The target is purine nucleoside phosphorylase from Nitrospira sp.

Target sequence: MIVDQPVEEGDAFEGGWDALVTDQPGLMVTVRTADCVPVLLHDPERRVVAAIHAGWRGAVAGIVPKTVALMVSRFGATVDRLQMAIGPSAGPCCYEVDEPVLARLREVFPEWRSVVKPVSSQKAHLDLRAFVRRQALADGLAAERVATVDACTICQPERFYSYRREGVVKATMVSGIALLPRRPG

Starting minibinder sequence: MDENEPEDIVAFQVRFGPNGFHATVAPTEKEWEELIRNGKPLEVSEEEFRRLFGRFFSEDELDELFRR

In silico complex, binder last:
């Protein structure tokens, strides 16, 4: 198992990021989120999986493309076979950001207007899941292999913990993926 | 022996806290492929999650996941 991504514990709930990759059967990689985007990846032929925590900082810093590149370079993954599940997170209905976030987004993503909805001159709702999906497609993942679970963590307190809604770090959500040993024979 | 049902992958997202239990899962390769196809993971009970995924967590981690 190779773990080759930084872990920024202080930023994990709003703007941080980390990623874990493994090809070891029976070993689960996990990420913890509260509103940030959890991403699970799988190459079924090479049998490699990853879990990514993508807050806005990690997303604009390219944690998803960097993890895909690691899966290709270190594990022999093939981008057009990769399957990606983008999980519940703060949705565009609720995830309001201001100029520092928007300025960084504009620097790295020329089509930034496609993932924001203005609410005032200095604030917009950001569709971070759509941004992550756009990064995956630009990397060459096949659209039919990238799925989004359409659920906003802020809107649904019965199902999800949300740091943005609660204002404190009391709980997180855990997302994980593992390979199982193949059966003999 | 069931040679036509390879179990290749499991995935989940689990939420716990004062608002209750919530787990969405893809507990086999078949369910993972379905999640990739349509974006809809299965929802399971706490008992079922423990049965399917309990081996991946220490007892302390399970207690943390299932606290209210």
């Amino acid at each position: 198992m190779i773990v080759d991504q930084p872990v920024e514990e202080g930023d994990a709930f709003e703007g941080g990021w980390d990623a874990l990759v493994t090809d070891q059967p029976g070993l689960m990689v996990t990420v913890r989120t509260a509103d940030c985007v959890p991403v699970l990846l799988h190459d079924p032929e090479r049998r490699v999986v990853a879990a990514i925590h993508a807050g806005w900082r990690g997303a604009v810093a390219g944690i998803v493309p960097k993890t895909v590149a690691l899966m290709v370079s270190r594990f022999g993954a093939t981008v057009d076979r990769l399957q990606m599940a983008i999980g519940p997170s703060a949705g565009p209905c609720c995830y309001e950001v201001d100029e520092p976030v928007l300025a960084r987004l504009r620097e790295v993503f020329p089509e930034w207007r496609s993932v924001v909805k203005p609410v005032s001159s200095q604030k917009a709702h950001l569709d971070l899941r759509a941004f992550v999906r756009r990064q995956a497609l630009a990397d060459g993942l096949a659209a039919e292999r990238v799925a989004t679970v359409d659920a906003c963590t802020i809107c649904q307190p019965e199902r999800f913990y949300s740091y943005r809604r609660e204002g404190v770090v009391k709980a997180t959500m855990v997302s994980g993926i593992a390979l199982l040993p193949r059966r003999p024979g | 022996m069931d040679e036509n049902e390879p179990e290749d992958i499991v995935a989940f997202q689990v939420r716990f806290g004062p608002n209750g239990f919530h787990a969405t899962v893809a507990p086999t390769e078949k369910e993972w492929e379905e999640l990739i196809r349509n974006g809809k993971p299965l929802e399971v009970s706490e008992e079922e999650f423990r049965r399917l995924f309990g081996r991946f967590f220490s007892e302390d981690e399970l207690d943390e996941l299932f606290r209210r």

All structures and binding outcomes here are computational predictions, and none has been measured.

## Trial 1: P18K

Binder Pro18 sits in a loop and has no consistent contact with the target. After P18K, the binder is predicted to bind about as before, so the starting design stays.

Lys18 lies against target Pro157 and forms a backbone hydrogen bond with it, while binder Phe16 gains one with target Tyr161. However, binder Asn19 loses its bond to Pro157, so the loop may simply be trading contacts.

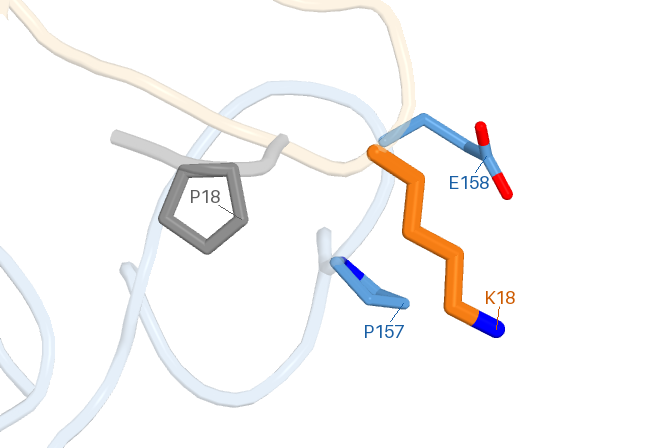
P18K beside target Pro157 and Glu158, with the old side chain in gray, the new one in orange and target residues in blue. These views use one predicted model apiece and draw its polar contacts as dashes; the description keeps to bonds found in a majority of the models.

## Trial 2: V10P

Val10, in the binder's first strand, makes a backbone hydrogen bond with target Ala178 and packs against target Leu180. The V10P variant is predicted to bind far worse and is dropped.

No reliable bound arrangement emerges. Proline has no backbone NH to donate and fits poorly within a beta strand, so it probably disrupts the pairing between binder and target strands.

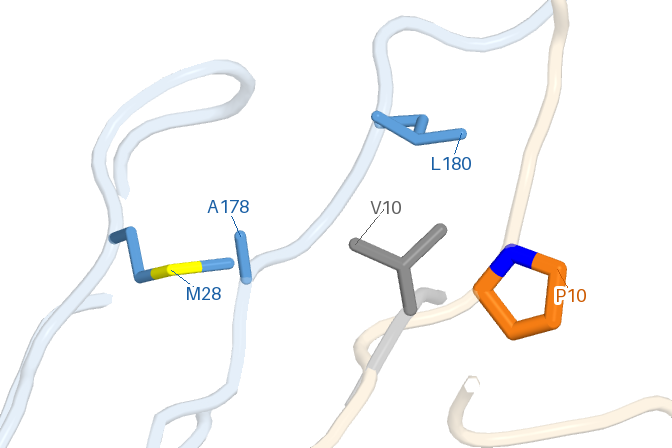
V10P laid onto the earlier design's pose, near target Met28, Ala178 and Leu180.

## Trial 3: I9E

Next door on the same strand, Ile9 rests against target His42 and Ile177. With I9E, predicted binding is severely impaired, and the mutation is discarded.

Again the complex cannot be modelled with confidence, so there are no new contacts to inspect. A plausible explanation is that glutamate removes hydrophobic packing and puts a charge where shedding its water is costly.

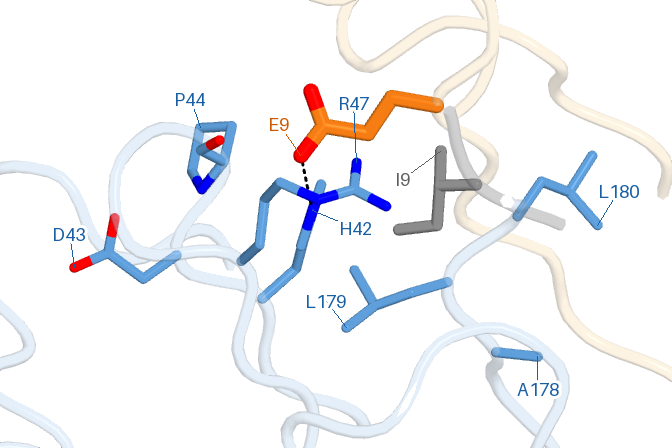
I9E with nearby target residues, including His42, Arg47 and Leu179.

## Trial 4: W32Y

Trp32, in the binder's first helix, packs against target Leu40, His42, Gln83, Ala85 and Ile177, and hydrogen bonds to His42 and Gln83. For W32Y, predicted affinity goes down, so tryptophan stays.

Tyr32 still reaches Gln83, Ala85 and Ile177 and bonds to the Leu40 backbone. The bonds to His42 and Gln83 disappear, as does binder Glu33's bond to Gln83. The larger indole seems to suit both the shape and the polar partners of this site better.

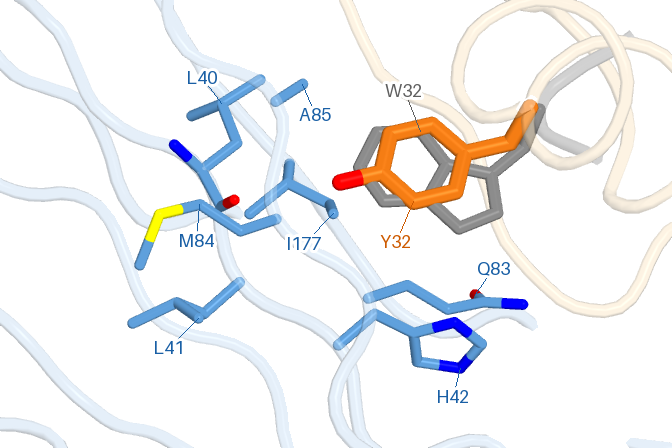
W32Y among target Leu40, His42, Gln83, Ala85 and Ile177.

## Trial 5: R55M

Arg55, in the binder's second helix, only grazes target Leu180. The R55M change decreases the binder's predicted affinity and is not kept.

Met55 does pack against Leu180, but elsewhere binder Asn19, His22 and Ile36 lose contacts with target Pro157, Arg159 and Ala85, respectively. The local contacts do not explain those losses, and an added hydrophobic contact evidently need not improve the whole interface.

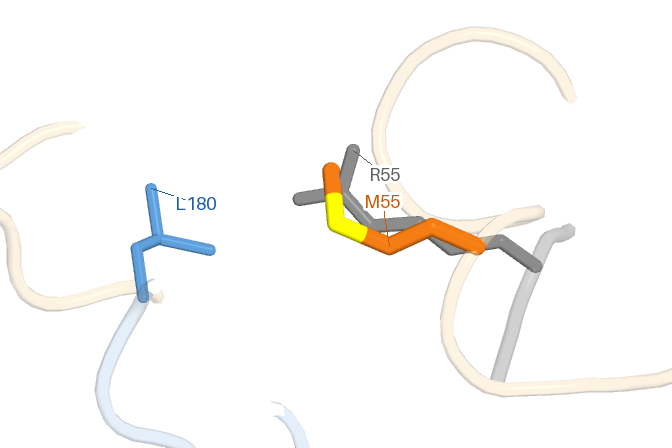
R55M next to target Leu180.

## Trial 6: F56S

In the same helix, Phe56 covers target Gly26, Met28, Ala178 and Leu180. F56S is expected to strongly disfavor complex formation, and it is rejected.

Ser56 keeps only a faint contact with Met28. Binder Val14 gains packing on target Val174, while binder Asn19 loses its bond to target Pro157. The main cost is probably that a small polar side chain leaves a largely nonpolar patch uncovered.

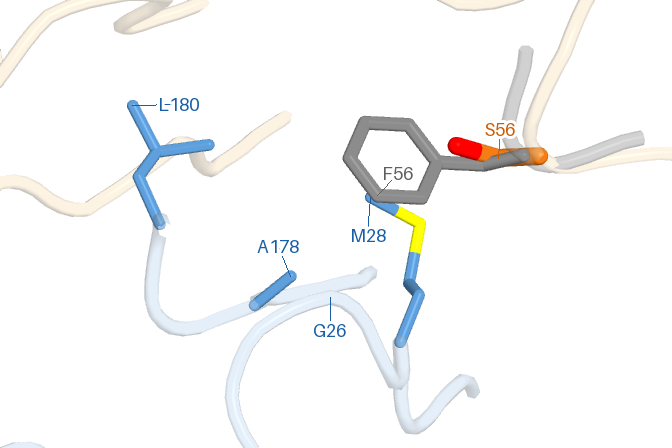
F56S facing target Gly26, Met28, Ala178 and Leu180.

## Trial 7: Q13T

Gln13, in the binder's first strand, packs against target Pro88 and Ser175 and hydrogen bonds to Ser175. After Q13T, the binder is predicted to bind more tightly, and this becomes the best design so far.

Thr13 retains the Pro88 contact and the Ser175 bond. Further along, binder Val14 now packs on target Val174 and binder Phe16 forms a backbone bond with target Thr172, although the Asn19 bond to target Pro157 goes. Beta-branched threonine favors strands, so it may help the pairing extend.

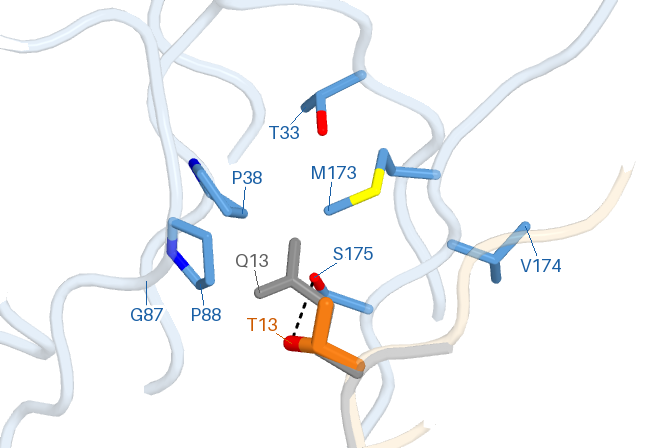
Q13T with surrounding target residues, including Pro88, Val174 and Ser175.

## Trial 8: V10P with Thr13 present

V10P now goes into the Q13T design, where binder Val10 packs on target Ala178 and Leu180 and keeps its backbone bond to Ala178. This variant is predicted to bind far worse than the best design so far and is dropped.

The binder shifts, and Pro10 merely brushes target Ile177 and Ala178. Backbone bonds from binder Asp8 to target Leu180 and binder Phe16 to target Thr172 vanish too. Losses at both ends of the strand support the idea that proline upsets the whole pairing.

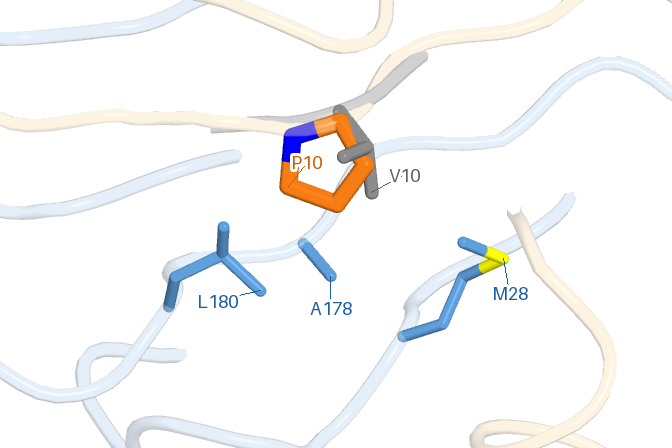
V10P in the Q13T design, near target Met28, Ala178 and Leu180.

## Trial 9: N19D

In the best design so far, the binder's loop residue Asn19 has only a marginal contact with target Glu166. N19D has essentially no net effect on predicted binding and is not carried forward.

Asp19 packs against target Glu158 and Arg159 and makes a backbone bond with Glu158. Meanwhile, binder Arg15 swaps its bonds to the target's Pro157 and Glu158 backbone for one to Arg159, bringing like charges close. Gains and losses appear to cancel.

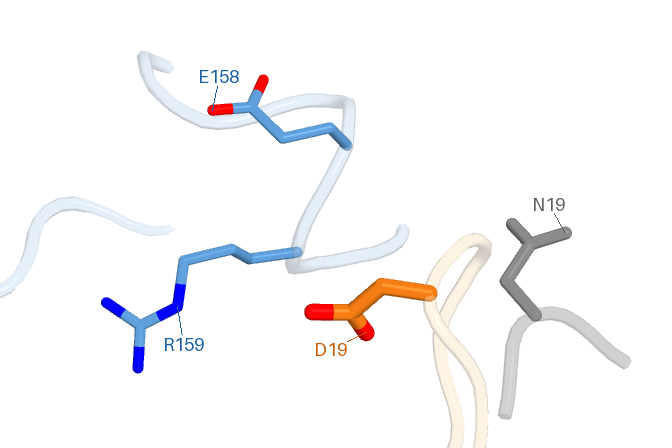
N19D beside target Glu158 and Arg159, with the old binder laid onto the new pose.

## Trial 10: L35H

Leu35, in the binder's first helix, packs against target Ala85. Predicted affinity falls with L35H, so leucine remains.

His35 makes only glancing contact with target Ala85, Ala147 and Val149, and binder Thr13 and Val14 lose some packing, though Asn19 picks up target Glu158. The nearby target side chains are all nonpolar, which probably suits leucine better than a polar imidazole.

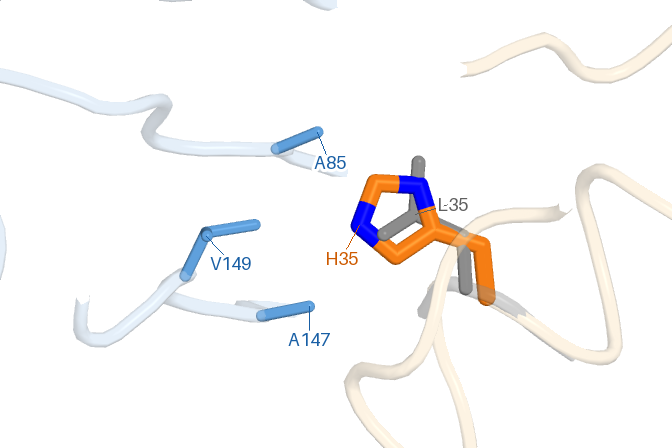
L35H near target Ala85, Ala147 and Val149.

## Trial 11: H22L

His22, in the binder's second strand, both packs against and hydrogen bonds to target Arg159. The H22L change lowers the modelled affinity and is left out.

Leucine's side chain cannot hydrogen bond, and it hardly reaches target Arg159 and Phe160. Binder Arg15 also loses its bonds to target Pro157 and Glu158, and binder Phe16 its bond to target Thr172. Histidine may help hold this end of the binder against the target loop.

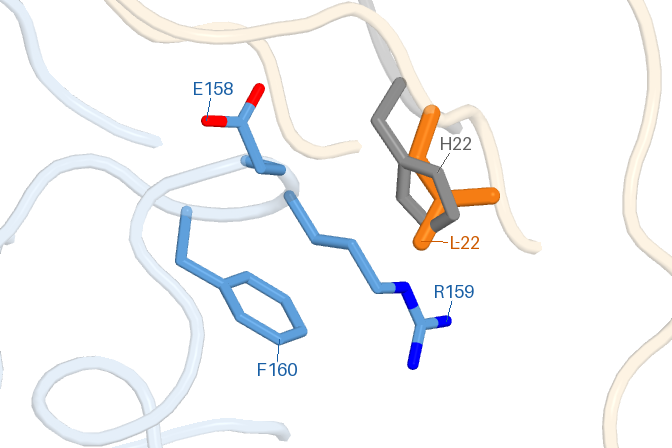
H22L beside target Glu158, Arg159 and Phe160.

## Trial 12: A11R

Ala11, midway along the binder's first strand, sits against target Ile177. A11R is expected to strongly disfavor complex formation, so alanine stays.

Arg11 still touches Ile177, but the binder is displaced. Some contacts form elsewhere, while binder Trp32 loses target Leu40 and binder Phe16 loses its bond to target Thr172. Since Ile9 and Trp32 also lean on Ile177, there is probably little room for a long, charged side chain.

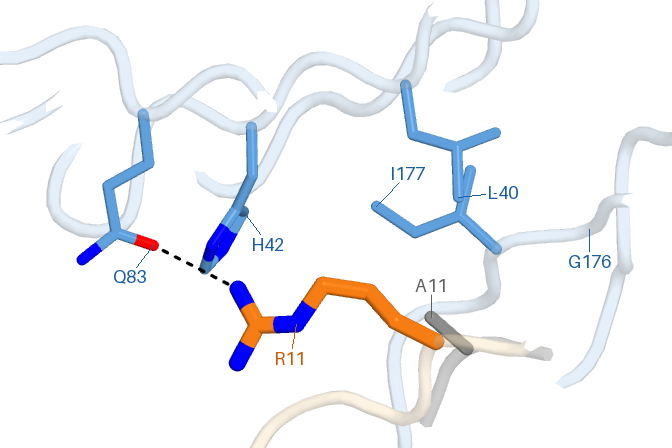
A11R among target Leu40, His42, Gln83, Gly176 and Ile177.

## Trial 13: F12M

Binder Phe12 packs against target Met28, Val174, Ser175 and Gly176, and makes a backbone bond with Gly176. After F12M, the binder is predicted to bind more tightly, and the design with Thr13 and Met12 becomes the best design so far.

Met12 keeps the backbone bond and the packing on Met28 and Val174, but gives up the rest, and binder Trp32 loses target Leu40. The contacts alone do not explain the gain. Flexible methionine may fit between the chains more comfortably than a rigid ring.

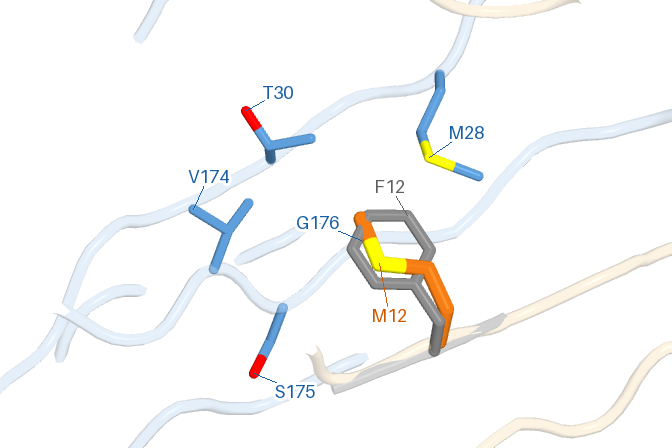
F12M among target Met28, Thr30, Val174, Ser175 and Gly176.

## Trial 14: P18V

Back in the binder's loop, Pro18 now lightly brushes target Lys170 and Ala171. The P18V variant is predicted to bind better and is kept, joining Q13T and F12M in the best design so far.

Val18 packs against target Tyr161. Lysine here was about neutral in the starting design, so removing proline may not be enough by itself. A compact hydrophobic group against the tyrosine is the likelier benefit.

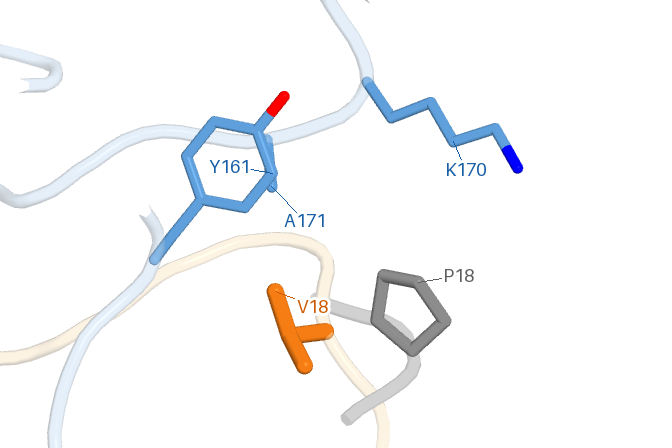
P18V near target Tyr161, Lys170 and Ala171.

## Trial 15: I36N

Ile36, in the binder's first helix, packs against target Gln83, Met84, Ala85 and Arg145. I36N brings a large drop in predicted binding and is rejected.

Asn36 instead contacts target Glu144 and Ala147, bonding to the Glu144 backbone. Despite some gains elsewhere, binder Asp8, Ile9 and Val10 lose packing along the target strand. The new hydrogen bond apparently cannot replace a hydrophobic anchor that helps seat the binder.

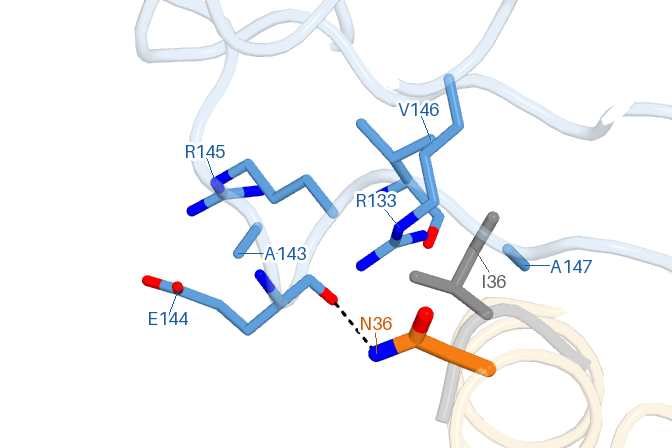
I36N near target Glu144, Arg145 and Ala147, with the old binder laid onto the new pose.

## The final design

The best design overall carries F12M, Q13T and P18V. It is predicted to bind far better than the start, with a confidently modelled interface.

Final sequence: MDENEPEDIVAMTVRFGVNGFHATVAPTEKEWEELIRNGKPLEVSEEEFRRLFGRFFSEDELDELFRR

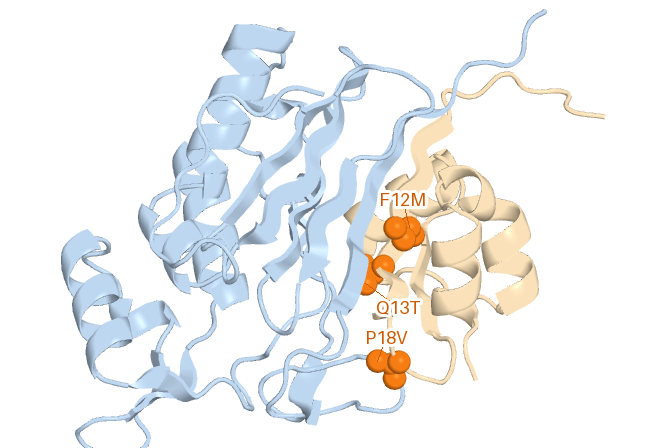
The final complex, with the target in pale blue, the binder in pale orange and the side chains that differ from the start as orange spheres.

The predictions favor an unbroken binder strand from Asp8 to Phe16, paired with the target from Leu180 back to Thr172. Along it they favor hydrophobic Ile9 and Val10, small Ala11, flexible nonpolar Met12, and Thr13 bonding to target Ser175.

Around that strand, they favor binder Trp32 against target His42 and Gln83, aliphatic Leu35 and Ile36 over target Ala85, and bulky Phe56 over target Met28. At the target's loop, binder His22 supplies a hydrogen bond to Arg159 and binder Val18 a small nonpolar partner for Tyr161, while binder position 19 tolerates asparagine or aspartate.

The changes to avoid, by these predictions, are proline at binder position 10, glutamate at 9, arginine at 11, and polar replacements at 35, 36 or 56. Tyrosine at 32, leucine at 22 and methionine at 55 are also disfavored.